Client: What are the starting sequences?

Consultant: The target is a type II toxin-antitoxin system RelE/ParE family toxin from Paracoccus, possibly just one domain of it: MGHILSEPAEEDYLQLYIEGVALFGRRQAEAYLDRLDRVLDLIGDNPLLGAVRGHLPGAPRSHLAGSHVILWDVAPDGTAFILRIRHQREDWQG

The binder is an antibody Fv, numbered sequentially along each chain: VH: EVQLVQSGAEVKKPGASVKVSCKASGYTFTSHWMYWVRQAPGQGLEWIGEINPSDGITNFNEKFKSRATLTVDTSTSTAYLELSSLRSEDTAVYYCARYGKDDYWGQGTLVTVSS VL: DIQMTQSPSSLSASVGDRVTITCKASQNIFAELAWFQQKPGKAPKGLIRSALKLLSGVPSRFSGSGSGTDFTLTISSLQPEDFATYYCQQNFGHTSTFGQGTKVEIK

Co-folded model of the target and the binder:
């Protein structure tokens, strides 16, 4: 099993890198994304992990990585389909 | 305009509980986390905890976890902090605040705990 | 627990001075740091989020810098309305912590 980033989630990930490099330098941006990558791998290995967000459309699962929440669905074959990567407090739903 | 309006000052005896309300207006209440901060007289700011109004998930400063309860009523767009087993050192101004890209705080609620 | 240590605890300055306040985290919090101003009898007012992002309506003389564990708030030219207490706040992960505050007083 594993994970796949949706197109919106790929854009979320890319914007984290671009903004992080521009504001804080490559080293810090890469360190933060390494933390996200470790949690993405954990989700891919354990797709039923995390809290189900029944309030959100589609009732996706969620898990914190640093200060970002990863949202995903589980495909019929067990693959974790990553929907979004949003800042837990600044970008949460709005 | 976004507003956070808190309930009025409270005077309590040791061992009692207090419940402070924070009524939000001017935005979608469920779109932002709410957090609570207190400040004892002459002291700095102390983070108590936070709540996500969309699903009720909470996180707490470990110091308060056993005595603090955070709740929301989405039908009235109101957040609540309840603190039990009050002691004199809980005398403080209690603030609600909204997370986000902009900064909004309630006006503060003085809670006085005296024998 | 992530602890935040501000320095100095107080300072005296004159109008027009450049003021620097530092905040040190006990572990890497990346850029998850905010700065607040508080005047006596008032609620805190946010100045900066994400270490360096100035909030709406905050004068440009305020700036933030740093990442990782060491962070700085700078007031480039102190104004009379800037005499206040300043706090940093970390927001990394599930918890949050304020620094102990820095009081900026008139010299």
């Amino acid at each position: 099993m594993g994970h796949i980033l949706s197109e919106p989630a790929e854009e979320d990930y890319l914007q984290l890198y671009i903004e992080g490099v521009a504001l804080f330098g490559r080293r810090q941006a890469e360190a933060y994304l390494d933390r996200l990558d470790r949690v993405l791998d954990l989700i891919g290995d354990n797709p039923l992990l995390g809290a189900v967000r029944g309030h959100l459309p589609g009732a996706p699962r969620s898990h914190l990585a640093g200060s970002h929440v990863i949202l995903w669905d589980v495909a019929p074959d067990g693959t974790a389909f990553i929907l979004r990567i949003r800042h837990q407090r600044e970008d949460w739903q709005g | 305009e976004v507003q956070l309006v808190q309930s009025g000052a409270e005077v309590k005896k040791p061992g009692a509980s207090v419940k402070v309300s924070c009524k939000a207006s001017g935005y979608t209440f469920t779109s932002h986390w709410m957090y609570w901060v207190r400040q004892a007289p002459g002291q700095g700011l102390e983070w108590i905890g936070e709540i996500n109004p969309s699903d009720g998930i909470t996180n707490f400063n470990e110091k308060f976890k056993s005595r603090a309860t955070l709740t929301v009523d989405t039908s009235t767009s109101t957040a609540y902090l309840e603190l039990s087993s009050l002691r004199s050192e809980d005398t403080a101004v209690y603030y609600c605040a909204r997370y986000g890209k902009d900064d909004y705080w309630g006006q503060g609620t003085l809670v006085t705990v005296s024998s | 627990d992530i602890q935040m240590t501000q320095s100095p605890s107080s300072l005296s300055a004159s109008v027009g001075d450049r003021v620097t306040i530092t905040c040190k985290a006990s572990q890497n919090i990346f850029a998850e740091l905010a700065w607040f101003q508080q005047k006596p009898g008032k609620a805190p007012k946010g100045l900066i989020r994400s270490a360096l992002k100035l909030l709406s309506g905050v004068p440009s003389r305020f700036s933030g810098s740093g990442s990782g564990t060491d962070f700085t708030l700078t007031i480039s030219s102190l104004q009379p309305e800037d005499f206040a207490t300043y706090y940093c706040q970390q927001n990394f992960g599930h918890t949050s912590t304020f620094g102990q505050g820095t009081k900026v007083e008139i010299k």

Client: Where does it sit?

Consultant: The heavy chain meets a target loop including Gln88, Arg89, Glu90 and Asp91, and also reaches Arg53 and His55. The light chain shares that loop and extends over Gly66, Ser67, His87 and a helical surface bearing Leu23, Phe24, Tyr32 and Arg35. All structures and binding effects we discuss are computed, not measured.

Client: Take light-chain serine 50 to lysine, in CDR-L2. The serine hydrogen-bonds to the target's Glu90. Is predicted binding gained or reduced?

Consultant: Gained, so this variant becomes the baseline. Lys50 lies against the target's Leu23, His87 and Glu90, and hydrogen-bonds to His87. Its long side chain probably spans space that serine cannot, while bringing positive charge near an acidic residue.

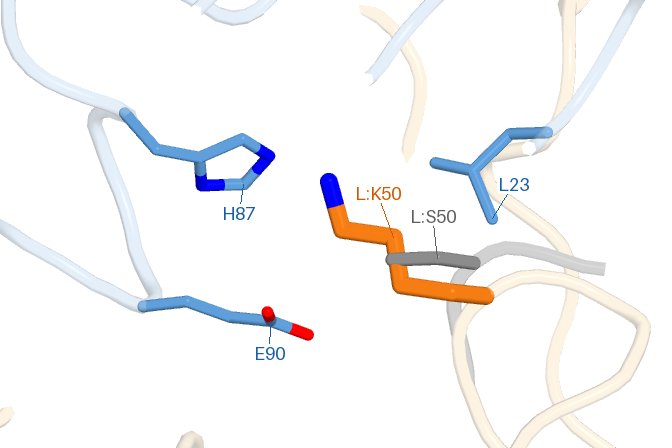
Light-chain serine 50 to lysine, with the old side chain in gray, the new in orange and the target's Leu23, His87 and Glu90 in blue. Here and below, any dashes link polar atoms that lie close in one sampled model; the text goes by what most predictions agree on, which may be fewer bonds.

Client: In CDR-L3, light-chain Asn91 hydrogen-bonds through its backbone to the target's Arg89. How should asparagine 91 to histidine rank against the baseline?

Consultant: Below it in predicted binding. Histidine keeps that bond and adds a hydrogen bond and close contact with Arg89. However, light-chain Lys50 no longer rests against the target's His87, and heavy-chain Ser54 leaves the target's His55. The ring may disturb its neighbors more than it helps.

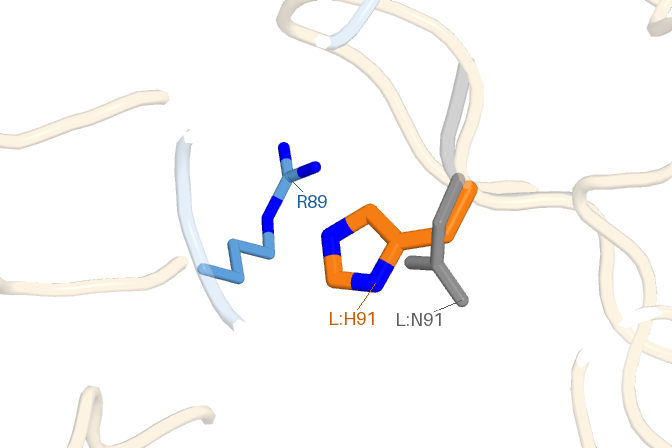
Light-chain asparagine 91 to histidine, beside the target's Arg89.

Client: Light-chain Glu32, in CDR-L1, touches the target's Ser67 and His87 and hydrogen-bonds to the latter. Suppose I claim glutamate 32 to alanine binds about as well as the baseline. True or false?

Consultant: False; it is predicted to bind far worse. No reliable bound arrangement emerges, so I cannot describe new contacts. Alanine has neither glutamate's reach nor its hydrogen-bonding oxygens, which suggests that the link to His87 helps anchor the antibody.

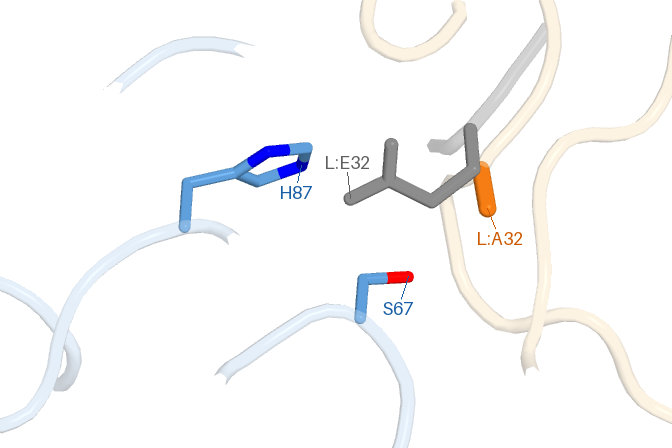
Light-chain glutamate 32 to alanine, with the target's Ser67 and His87.

Client: In the same loop, light-chain Phe30 rests against the target's Phe24, Gln28 and Tyr32. Does phenylalanine 30 to leucine raise or lower predicted binding?

Consultant: It lowers it. Leucine reaches the same residues, but light-chain Ala31 loses the target's Phe24, Phe92 loses the target's Arg35, and Gly93 loses its backbone bond to the target's Ser67. A new salt bridge from light-chain Lys50 to the target's Glu90 does not compensate. A flat ring probably fits this aromatic surface better than a branched side chain.

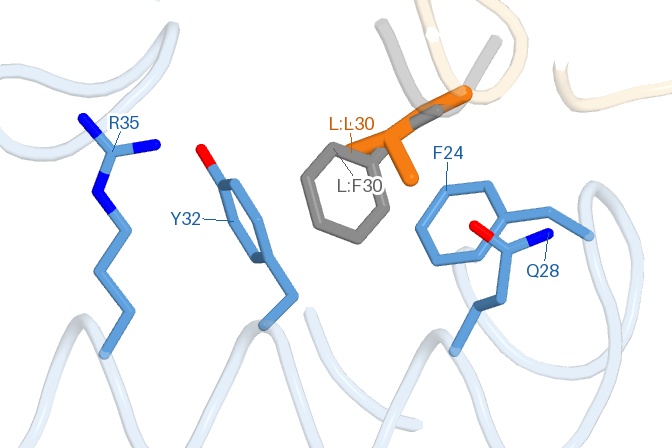
Light-chain phenylalanine 30 to leucine, near the target's Phe24, Gln28, Tyr32 and Arg35.

Client: Next door, light-chain Ala31 touches the target's Leu23 and Phe24. Where would you place alanine 31 to tyrosine?

Consultant: Below the baseline, by prediction. Tyr31 keeps Phe24 but loses Leu23, and light-chain Phe30 shifts from the target's Gln28 toward the target's Ala31. I infer that the space suits a small side chain, and that a bulky one displaces the loop.

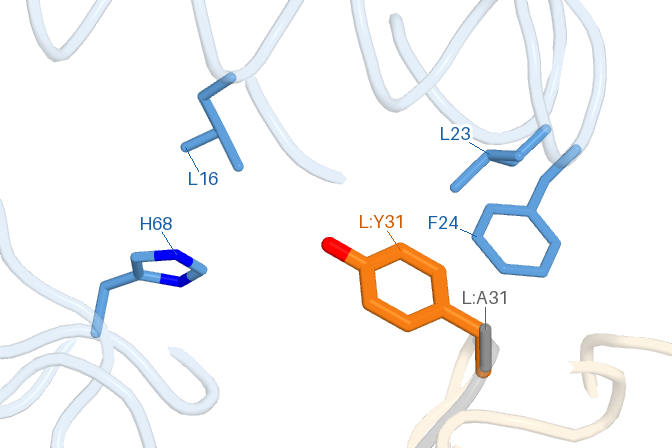
Light-chain alanine 31 to tyrosine, with the target's Leu16, Leu23, Phe24 and His68.

Client: Light-chain Phe92, in CDR-L3, contacts the target's Arg35 and Gly66. Is it true that phenylalanine 92 to leucine leaves binding about equal?

Consultant: No, predicted binding is worse. Leucine retains Gly66 but loses Arg35, and light-chain Phe30 comes away from the target's Phe24 and Gln28. An aromatic face can lie along an arginine side chain, and leucine probably offers too little surface to replace it.

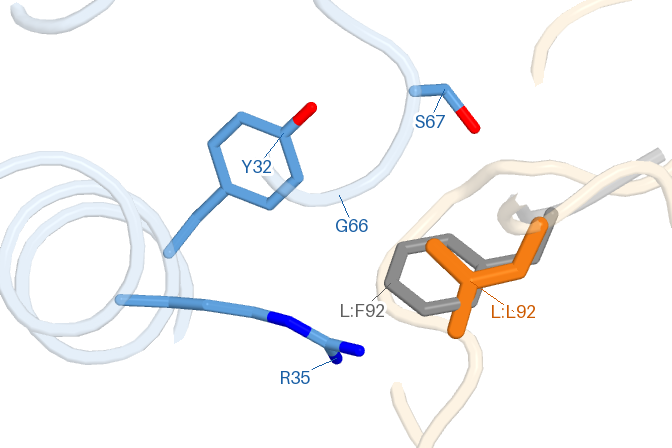
Light-chain phenylalanine 92 to leucine, among the target's Tyr32, Arg35, Gly66 and Ser67.

Client: Now combine heavy-chain serine 31 to glutamine, heavy-chain tyrosine 99 to glycine and light-chain phenylalanine 30 to leucine. On the target, Ser31 grazes Trp92 and Gln93, Tyr99 leans on Arg89, and Phe30 meets Phe24, Gln28 and Tyr32. Gain or loss?

Consultant: A large predicted loss, and the complex is too uncertain to read. Leu30 is already unfavorable alone, and glycine removes a side chain beside Arg89 while probably loosening CDR-H3. The blame cannot be divided among these mutations.

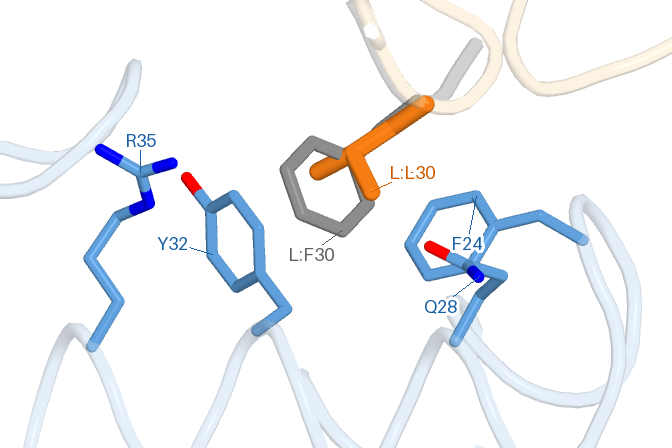
Light-chain phenylalanine 30 to leucine, overlaid on the baseline's pose with the target's Phe24, Gln28, Tyr32 and Arg35.

Client: Consider heavy-chain tyrosine 99 to asparagine with light-chain phenylalanine 92 to tryptophan and glycine 93 to alanine. On the target, Tyr99 touches Arg89, Phe92 touches Arg35 and Gly66, and Gly93 makes backbone hydrogen bonds to Ser67, Gln88 and Arg89. How does this variant rank?

Consultant: Above the baseline in predicted binding, and it becomes the new baseline with all three mutations. Asn99 still touches Arg89, Trp92 adds the target's Tyr32 to the earlier contacts, and Ala93 preserves the backbone bonds. Light-chain Thr95 also gains a backbone bond to Arg89. The larger ring may cover more surface and alanine may steady the loop, but no single mutation can take the credit.

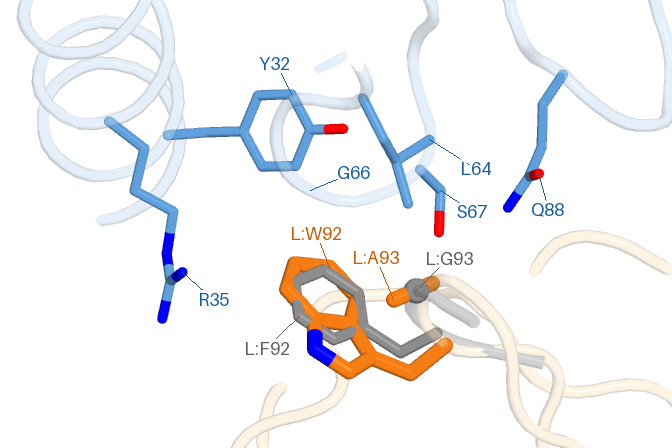
Light-chain glycine 93 to alanine and phenylalanine 92 to tryptophan, with the target's Tyr32, Arg35, Leu64, Gly66, Ser67 and Gln88.

Client: Take heavy-chain asparagine 99 to tyrosine, plus light-chain lysine 50 to serine and alanine 93 to glycine. On the target, Asn99 meets Arg89, Lys50 spans Leu23, His87 and Glu90, and Ala93 bonds to Ser67, Gln88 and Arg89. I claim binding stays about equal. True or false?

Consultant: False; the prediction is worse. Tyr99 keeps Arg89, but Ser50 only brushes Leu23 and Glu90, Gly93 loses the Ser67 bond, and light-chain Thr95 loses its bond to Arg89. This fits lysine's earlier benefit, although the combination cannot tell us what positions 93 and 99 contribute.

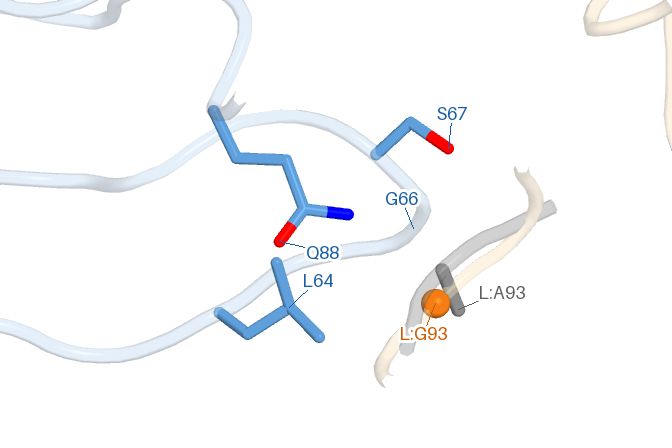
Light-chain alanine 93 to glycine, near the target's Leu64, Gly66, Ser67 and Gln88.

Client: Light-chain Phe30 still sits against the target's Phe24, Gln28 and Tyr32. Is binding gained or reduced with phenylalanine 30 to tyrosine?

Consultant: Neither; predicted binding is essentially unchanged, so we keep phenylalanine. Tyrosine makes the same contacts. Taken with the leucine variant, this suggests that the ring matters and the hydroxyl adds little.

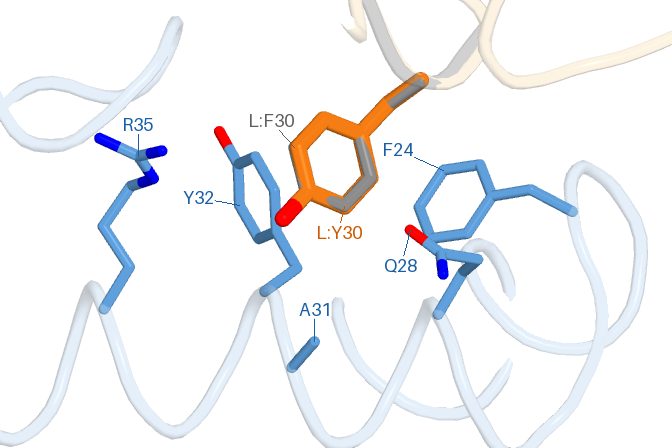
Light-chain phenylalanine 30 to tyrosine, with the target's Phe24, Gln28, Ala31, Tyr32 and Arg35.

Client: Light-chain Thr95, in CDR-L3, has that backbone bond to the target's Arg89. Where does threonine 95 to leucine stand?

Consultant: Level with the baseline in the prediction, and threonine stays. Leucine only skims Arg89 and the bond disappears, so that bond probably contributes little.

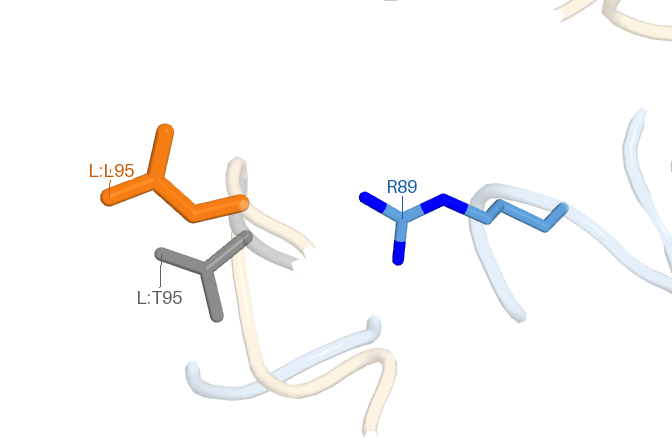
Light-chain threonine 95 to leucine, beside the target's Arg89.

Client: Try heavy-chain glutamate 50 to asparagine and serine 54 to proline, with light-chain lysine 50 to tyrosine. Glu50 forms a salt bridge with the target's Arg89, Ser54 hydrogen-bonds to its Trp92, and Lys50 contacts its Leu23, His87 and Glu90. Would I be right to call this variant equal to the baseline?

Consultant: No, it is expected to bind far worse, and no trustworthy placement is found. Asparagine removes a negative charge, proline removes a hydroxyl and constrains CDR-H2, and tyrosine replaces a flexible cation with a bulky ring. Any of these could be responsible.

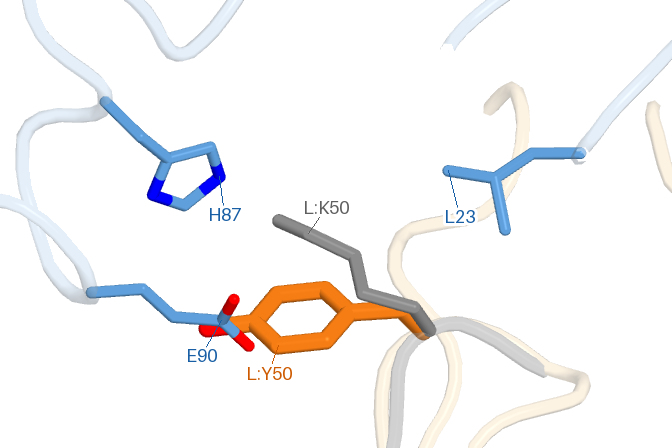
Light-chain lysine 50 to tyrosine, superimposed on the baseline's pose with the target's Leu23, His87 and Glu90.

Client: What about heavy-chain glutamate 50 to glutamine and asparagine 99 to aspartate, with light-chain arginine 49 to asparagine? Glu50 pairs with the target's Arg89, which Asn99 also touches, while Arg49, a framework residue, forms a salt bridge with the target's Glu90. Does binding rise or fall?

Consultant: It is predicted to fall sharply. Gln50 hydrogen-bonds to Arg89 and Asp99 supplies a replacement salt bridge, but Asn49 scarcely reaches Glu90. Heavy-chain Trp33 also loses Arg89, and heavy-chain Lys101 loses its salt bridge to the target's Asp91. The loop seems to need charges in particular places, though the mutations' separate effects are unknown.

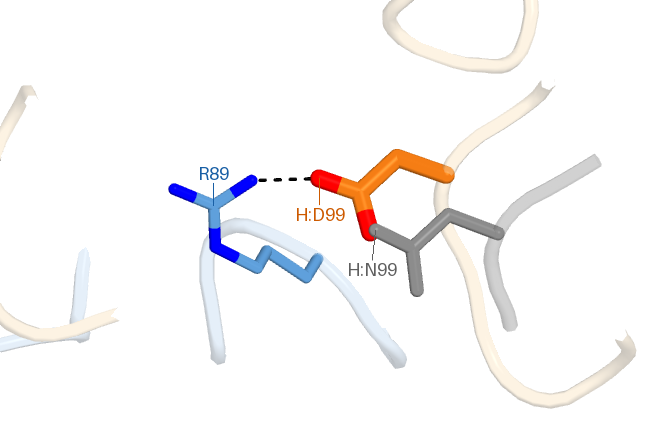
Heavy-chain asparagine 99 to aspartate, next to the target's Arg89.

Client: Light-chain Leu52, in CDR-L2, touches the target's Leu23. How does leucine 52 to lysine rank?

Consultant: About level with the baseline in modelled binding, so leucine remains. Lysine keeps the contact and adds a hydrogen bond to Leu23's backbone. Its hydrocarbon stretch probably substitutes for leucine, while the new bond may merely replace one with water.

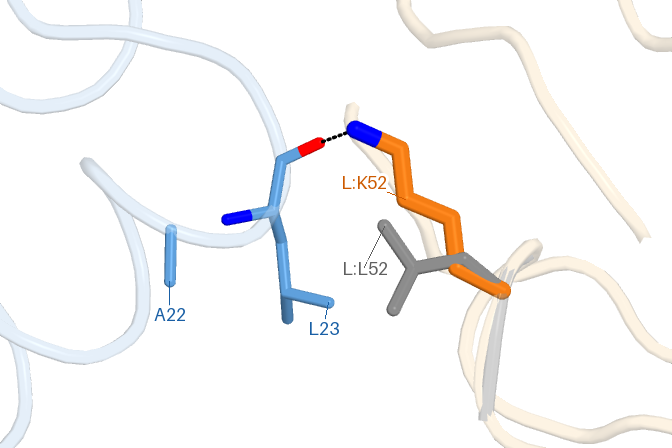
Light-chain leucine 52 to lysine, with the target's Ala22 and Leu23.

Client: Heavy-chain Trp33, in CDR-H1, lies against the target's Arg89 and hydrogen-bonds to the backbone of its Gln88. Tryptophan 33 to phenylalanine binds about equally: true or false?

Consultant: False; predicted binding is far worse. Phenylalanine touches the target's Gln88 and Trp92 but loses the hydrogen bond and the Arg89 contact. Bonds from heavy-chain Lys101, light-chain Lys50 and light-chain Thr95 to the target also vanish. Tryptophan's broad ring and NH donor likely position this target loop in a way phenylalanine cannot.

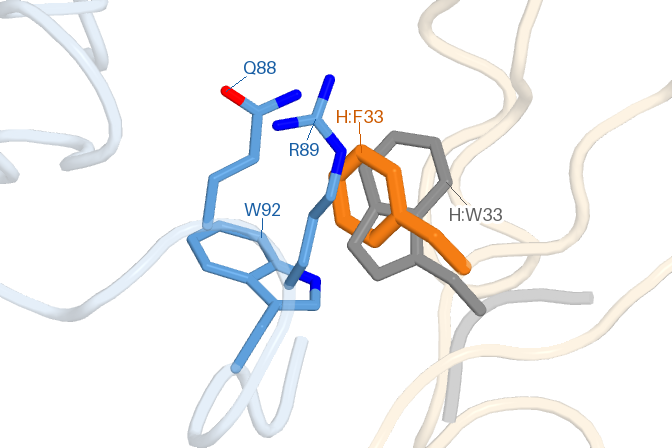
Heavy-chain tryptophan 33 to phenylalanine, with the target's Gln88, Arg89 and Trp92.

Client: Which design is best overall?

Consultant: The one carrying heavy-chain tyrosine 99 to asparagine, and light-chain serine 50 to lysine, phenylalanine 92 to tryptophan and glycine 93 to alanine. It is predicted to bind far better than the start, with moderate confidence in its interface. Its sequence is: VH: EVQLVQSGAEVKKPGASVKVSCKASGYTFTSHWMYWVRQAPGQGLEWIGEINPSDGITNFNEKFKSRATLTVDTSTSTAYLELSSLRSEDTAVYYCARNGKDDYWGQGTLVTVSS VL: DIQMTQSPSSLSASVGDRVTITCKASQNIFAELAWFQQKPGKAPKGLIRKALKLLSGVPSRFSGSGSGTDFTLTISSLQPEDFATYYCQQNWAHTSTFGQGTKVEIK

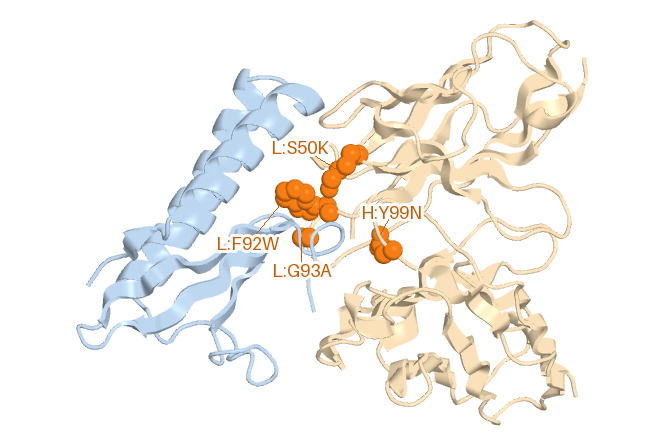
The whole final complex, with the target pale blue, the binder pale orange and side chains that differ from the start as orange spheres.

Client: So what does this target want from a binder?

Consultant: The predictions favor a precise polar fit around the target's His87 to Asp91. Single mutations support tryptophan at heavy-chain 33, glutamate at light-chain 32 and lysine at light-chain 50. Heavy-chain Glu50 and light-chain Arg49, opposite the target's Arg89 and Glu90, also look worth keeping, though that evidence comes from combinations.

Toward the target's helical surface, they favor aromatic rings at light-chain 30 and 92, with a small residue at light-chain 31. Light-chain Trp92 and Ala93 and heavy-chain Asn99 are supported as a set, while light-chain 52 and 95 tolerate the changes tried.

They disfavor trading those rings for leucine, adding bulk at light-chain 31 or 91, and stripping away the charges and hydrogen bonds that hold the target's His87 and the loop after it.